The target is a THUMP domain-containing protein from Desulfuromonadales, possibly a single domain of it: MWKFNVLVTMAHKGRYGHLLGELAHYGEFHKTGFHGVALGQVDDVELFCEAICQKRSEQCIAFQDVSRVVPLERVFTFEVDDFLAKLCMALRPWIARLAECRFHVRLERRGLKGQIISPDIEQALDAYILDELIDLGHSATIDFDDPDAVIAIETIGDRCGVGLITRALNDRFDFVRVD

The starting design is a 64-residue minibinder: NEEVNEMFAPGRPILRIGANAYRRLGEERTIAMARLLLRFLRREGVRVRLEIDKAARVNRIQRA

Backbone model:
Amino acid sequence: MWKFNVLVTMAHKGRYGHLLGELAHYGEFHKTGFHGVALGQVDDVELFCEAICQKRSEQCIAFQDVSRVVPLERVFTFEVDDFLAKLCMALRPWIARLAECRFHVRLERRGLKGQIISPDIEQALDAYILDELIDLGHSATIDFDDPDAVIAIETIGDRCGVGLITRALNDRFDFVRVD
Amino acid sequence: NEEVNEMFAPGRPILRIGANAYRRLGEERTIAMARLLLRFLRREGVRVRLEIDKAARVNRIQRA
């Protein structure tokens, strides 16, 4: 499986090819079958985000089209009936980092409409995280308004990437966010 | 799978699907989630068993 580590969305569909051409200078990028969504593999996601900031400050038109950048630390393929289990396992190493945090889970589903129901998955993962935190002697709060962290889950058909977007990361890079 | 086995190495904590799941998902969905996790772990070669305790509102996946 190709080990992508970043998802990039764009604001203007008519300039998608130009943006992909510019992104290719920073890593391996491929368009997906989903409008305005590209997957990438870069050596360092934070350096990539810094490069985007620099290009925007230089008023490079292609980089103005970047809407969101989502870091994806864990990637896997899945089937409908093992998706939630694979998500639980992928999140488990991060659970302690959510101790005493305000957080939420955001699943951006692309494909498998009617089979993967984003609110149901998000609700199940919320419950799982809170129960695991209790086992560690901790608690946390589900918060959509002013979170300390967001667990980003992005699917492209039968492929899934999971990343953690901290407040610090979003403060540094306003385009590193969920939708 | 070696990554999954590392999570369940001897002396590692069990998986719990407990009071938050029962409260937020209800009994049926909580037990279904526990069974789904058990099936997945067994498919990955982990020797585990599932303990369902409706009265305590906790489900535990433990090494067999």

The site lies mainly on two helical stretches of the target, L84 to P93 and D120 to D135. Target L84, A85, C88, M89, A124 and Y128 offer a largely nonpolar surface, accompanied by charged residues such as D82, R92, D131 and D135. The binder meets it with three helices, a strand and connecting loops. Below, target residues are labelled as such, and all others belong to the binder. Nothing here is measured: the structures are modelled, and every effect on binding is a computational judgment of the modelled interface.

## Mutant 1: F8N + L15I + R24N

In the starting design, F8 grazes target M89 and R92, and the strand residue L15 rests against target R92 and Y128. R24, in helix 2, contacts target A127 and has a backbone hydrogen bond with target Q123.

The combination is predicted to be strongly deleterious and is dropped. I15 lies against target M89 instead of leucine's partners, and N24 loses target A127. Reduced packing is a plausible cause, though no single edit can be blamed.

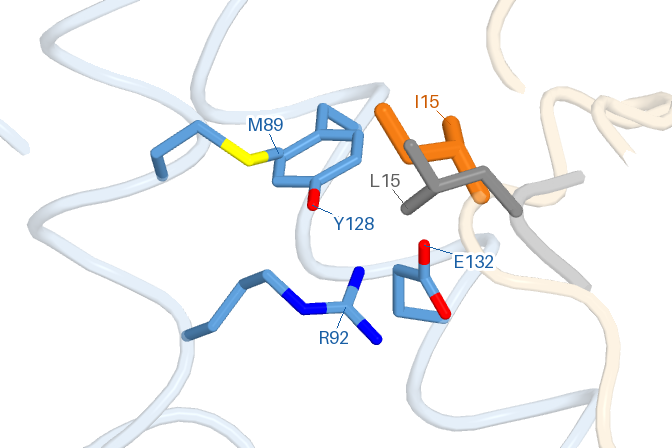
L15I beside target M89, R92 and Y128, with the old side chain in gray, the new one in orange and target residues in blue. The close-ups each come from a single predicted structure, whose polar contacts are dashed; the text follows the consensus of the predictions, so the two can differ.

## Mutant 2: P13K + R16K + R24F

The loop residue P13 brushes target R92. R16, on the strand, forms a salt bridge with target D135 and a backbone hydrogen bond with target E132, while R24 meets target Q123 and A127.

This mutant is computed to be highly unfavorable, so the starting design stays. It cannot be placed reliably on the target, leaving no contacts to explain the result.

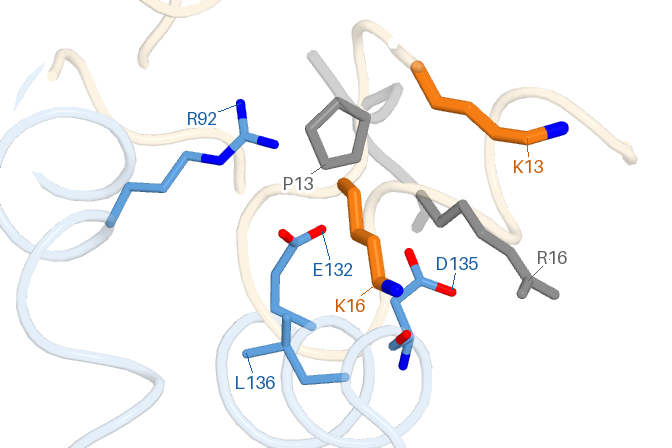
R16K + P13K, laid onto the earlier pose, near target R92, E132 and D135.

## Mutant 3: L25F + M33W

L25, in helix 2, touches target Q123, A124 and A127. M33, in helix 3, sits against target L84, A124 and Y128.

The pair is predicted to be severely deleterious and is set aside. No dependable binding pose emerges. Both edits put larger, rigid rings at positions that are already packed, so crowding is a reasonable guess.

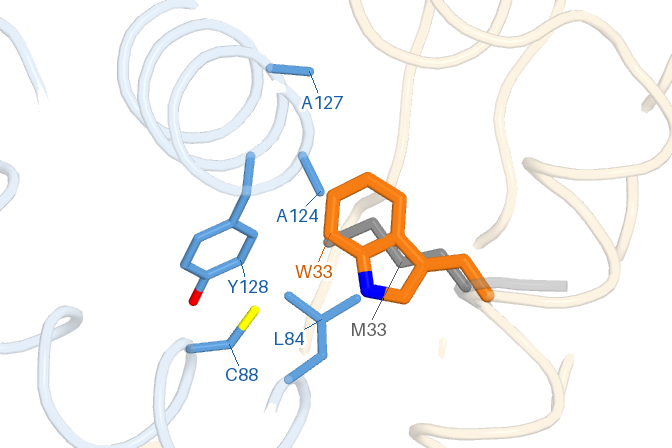
M33W among target L84, A124 and Y128.

## Mutant 4: M7Q + I17L

M7, in helix 1, lies on target M89 and P93, whereas the strand residue I17 only skims target D131.

These edits are predicted to be beneficial, and the mutant becomes the best design so far. Q7 leans on target R92, and L17 reaches target Y128. Leucine branches farther from the backbone than isoleucine, which may help it meet the aromatic ring, but either edit could supply the gain.

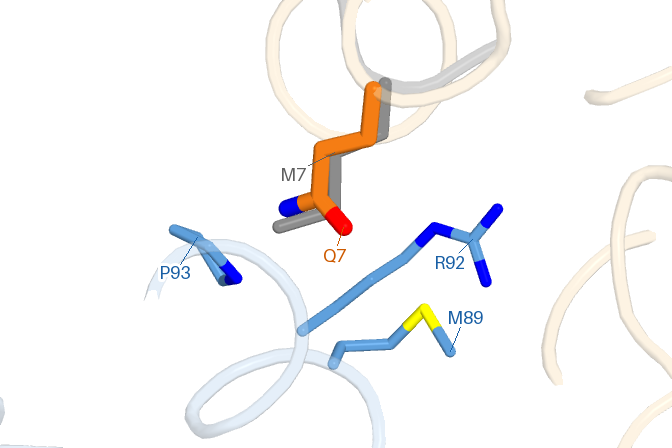
M7Q next to target M89, R92 and P93.

## Mutant 5: E27F + F40R

Both positions are in helix 3. E27 has no lasting contact with the target, while F40 covers target A85, K86 and M89.

Against the best design so far, the change is computed to be very unfavorable and is not kept. The pose is uncertain, but arginine would probably put a positive charge on a mostly nonpolar patch beside the positive target K86.

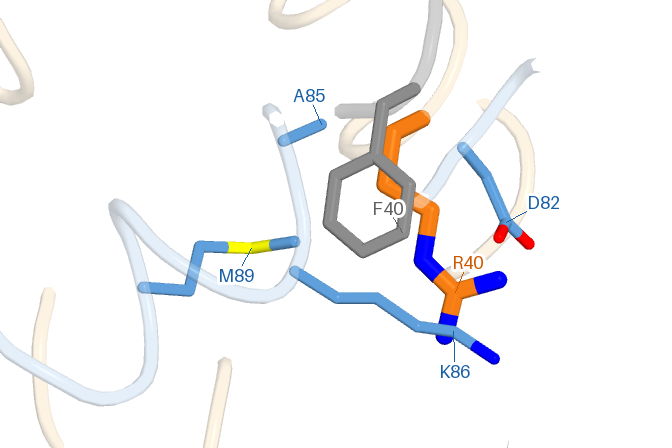
F40R with target D82, A85, K86 and M89.

## Mutant 6: Q7E + I14P

Q7 rests against target R92, and the loop residue I14 makes a backbone hydrogen bond with the same arginine.

The computed effect is favorable, and both edits carry forward. E7 adds a salt bridge to target R92, and P14 preserves the backbone bond. R16 also picks up contact with target D131 and regains its salt bridge to target D135. Charge pairing, a loop stiffened by proline, or both could be responsible.

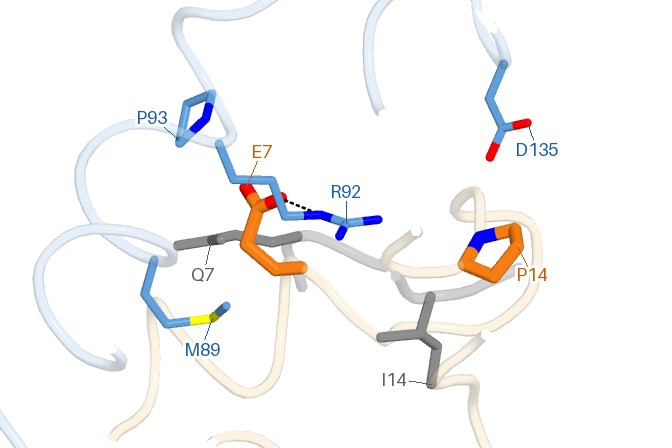
Q7E + I14P around target M89, R92, P93 and D135.

## Mutant 7: E7K + L17F

E7 is paired with target R92, and L17 sits on target Y128.

The mutant is predicted to be strongly deleterious and is discarded. Both new side chains still reach those partners, but the salt bridge disappears, as does the backbone bond from P14 to target R92. Repulsion between lysine and arginine is a likely contributor, and the bulk of F17 may be another.

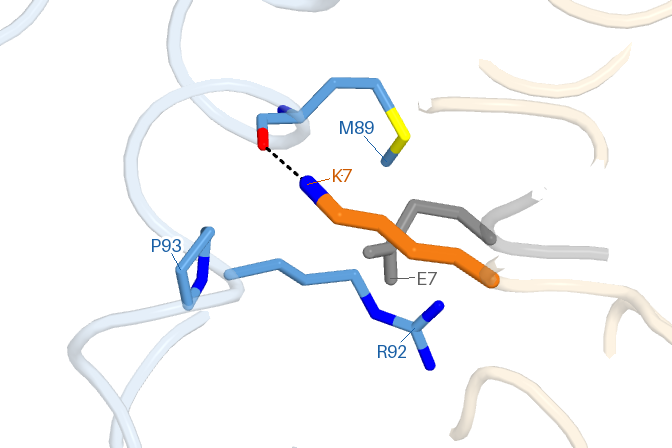
E7K beside target M89, R92 and P93.

## Mutant 8: V4L + E7Q + L25M

V4, in helix 1, touches target M89. E7 holds its salt bridge to target R92, and L25 contacts target Q123, A124 and A127.

Together the edits are predicted to be beneficial, making this the best design so far. Q7 hydrogen bonds to the backbone of target M89, has a backbone bond with target R92, and nestles against target R92 and P93. L4 stays on target M89, which L15 now also reaches, and M25 keeps target Q123 and A124. The salt bridge appears dispensable, perhaps because hydrogen bonds and fuller packing make up for it.

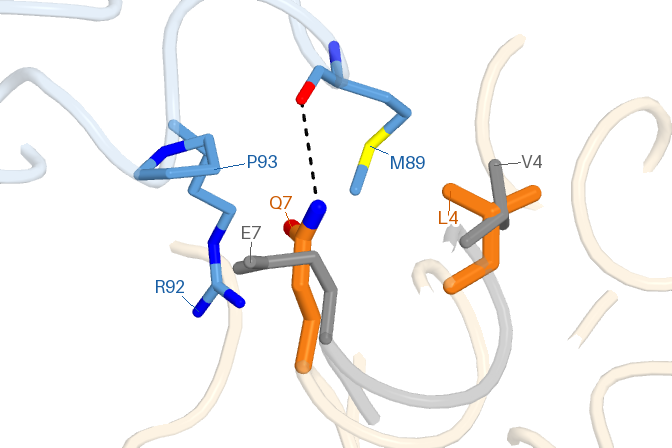
E7Q + V4L facing target M89, R92 and P93.

## Mutant 9: F8D + P14W + A21N

F8 now lies against target M89. P14 and the helix 2 residue A21 make backbone bonds with target R92 and D131, respectively.

This set is computed to be highly unfavorable and is left behind. Although N21 adds hydrogen bonds to target A127 and D131, D8 leaves the interface, and Q7 and P13 lose their hydrogen bonds to the target. Disruption around target M89 and R92 seems to outweigh the additions.

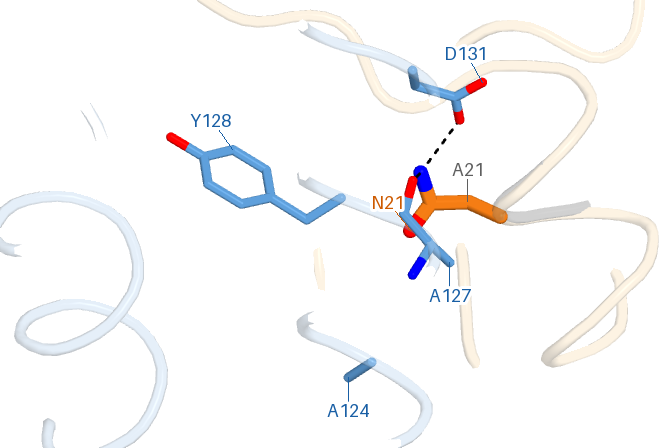
A21N near target A127, Y128 and D131.

## Mutant 10: L15Y + A19K

L15 is tucked against target M89, R92 and Y128. A19, at the start of helix 2, bonds through its backbone to target D131.

A large deleterious effect is predicted, so neither edit is retained. Y15 adds target C88 to its neighbors, and K19 touches target I134 but gives up the backbone bond. F8 loses target M89, and M33 loses target Y128. The tyrosine may displace nearby side chains, and the missing bond could also matter.

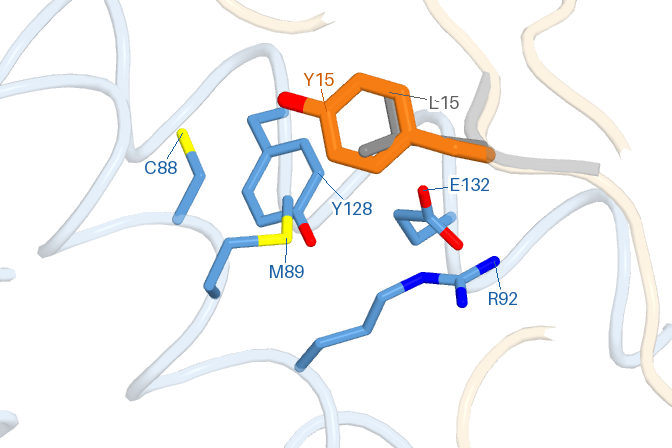
L15Y among target C88, M89, R92 and Y128.

## Mutant 11: G18A + A19L

G18 and A19 lead from a loop into helix 2, and each has a backbone hydrogen bond with target D131.

The pair is computed to be very unfavorable and is dropped. Both bonds vanish, the binder shifts, and Q7 loses its packing against target R92 and P93. Glycine may allow a turn that alanine resists, although the larger leucine could also upset the fit.

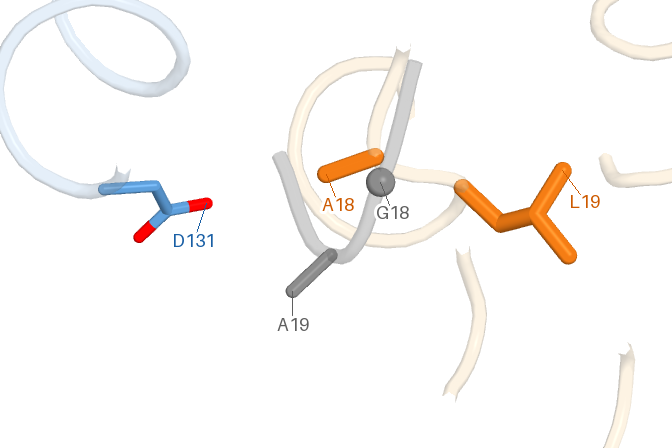
G18A + A19L at target D131, with the old binder laid onto the new pose.

## Mutant 12: L36A + L37F

These helix 3 leucines both contact target A85, and L37 also meets target C88.

The mutant is predicted to be deleterious, though less severely than the previous one, and is not adopted. A36 scarcely reaches target A85. F37 spreads onto target L84, M89 and Y128, while M33 loses that tyrosine. The ring may just take over a neighbor's packing without repaying the loss at position 36.

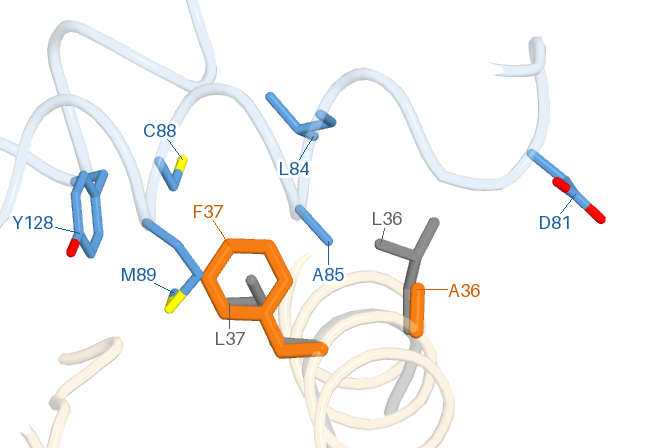
L37F + L36A against target L84, A85, C88, M89 and Y128.

## Mutant 13: E3R + R24M + F40Y

E3, in helix 1, forms a salt bridge with target R74. R24 meets target Q123 and A127, and F40 covers target D82, A85, K86 and M89.

The change is predicted to be neutral, so the best design so far stands. M24 and Y40 reproduce the earlier contacts. R3 faces a like charge in target R74, while R43 gains a salt bridge with target D82 but approaches the positive target K86. These effects may be small or may cancel.

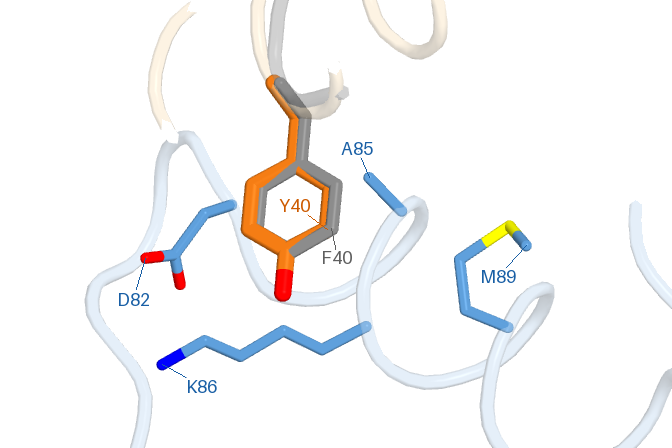
F40Y over target D82, A85, K86 and M89.

## Mutant 14: R16A + N20K + A21K

R16 engages target D131, E132 and D135. N20, in helix 2, touches target L130 and bonds to target D131 through both side chain and backbone. A21 adds a backbone bond to that aspartate.

The edits are computed to be strongly unfavorable and are discarded. No reliable pose is found, plausibly because added positive charge cannot replace precisely oriented hydrogen bonds, even at an acidic patch.

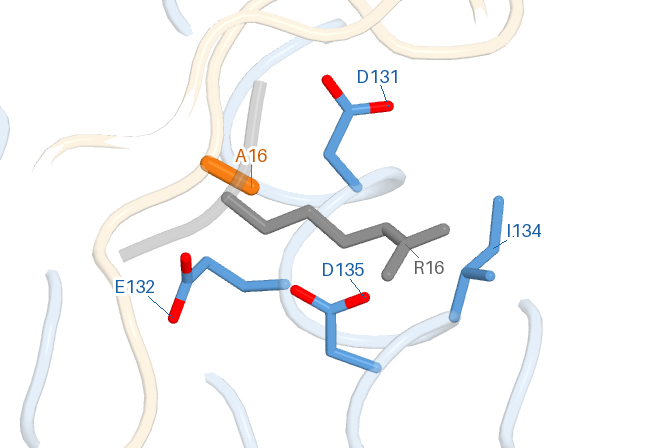
R16A beside target D131, E132 and D135.

## Mutant 15: L17N + F40W

L17 rests on target Y128, and F40 spans target D82, A85, K86 and M89.

This pair is predicted to be highly deleterious and is not kept. W40 retains the same partners, but N17 leaves target Y128, M33 loses target A124, and L37 loses target C88. Either a polar residue at 17 or an oversized ring at 40 could loosen the nonpolar packing.

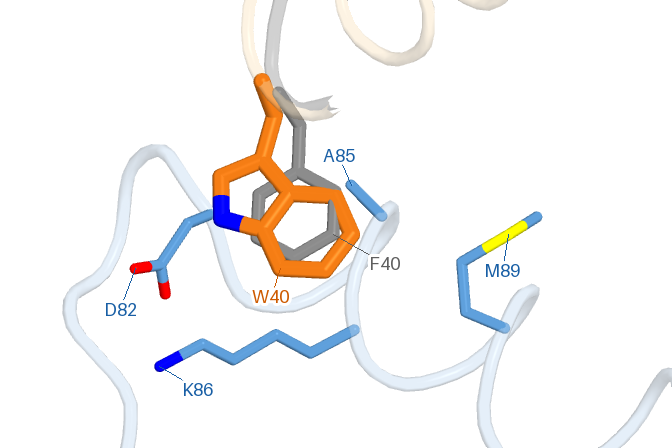
F40W with target D82, A85, K86 and M89.

## What the predictions favor

The best design overall is mutant 8, which differs from the start by V4L + M7Q + I14P + I17L + L25M. It is computed to be far more favorable than the start, and its interface is modelled with confidence.

Its sequence is: NEELNEQFAPGRPPLRLGANAYRRMGEERTIAMARLLLRFLRREGVRVRLEIDKAARVNRIQRA

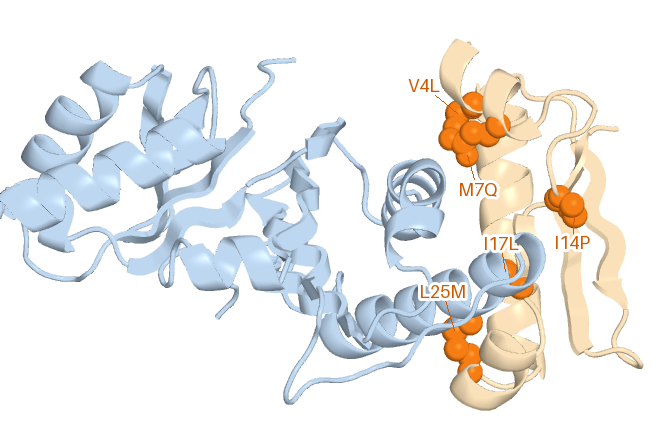
The final complex, with the target in pale blue, the binder in pale orange and side chains that differ from the start as orange spheres.

Because every mutant combines edits, preferences at single positions are inferences. On the target's nonpolar surface, the predictions favor medium-sized hydrophobic side chains: leucine at binder positions 4, 15, 17, 36 and 37, and methionine at 25 and 33. Phenylalanine suits 8 and 40, with tyrosine apparently tolerated at 40. Near target R92, they favor glutamine at 7, or possibly glutamate, together with proline at 14. Around target D131 and D135, they favor keeping R16 and the compact G18, A19, N20 and A21 segment, whose backbone holds target D131. Positions 3 and 24 seem to allow some variation.

The predictions argue against aromatic rings at 15, 17, 25, 33 and 37, positive charge at 7 or 40, polar residues at 8 or 17, and larger side chains from 18 to 21. A substitution that adds contacts of its own can still be part of an unfavorable design when its neighbors lose theirs.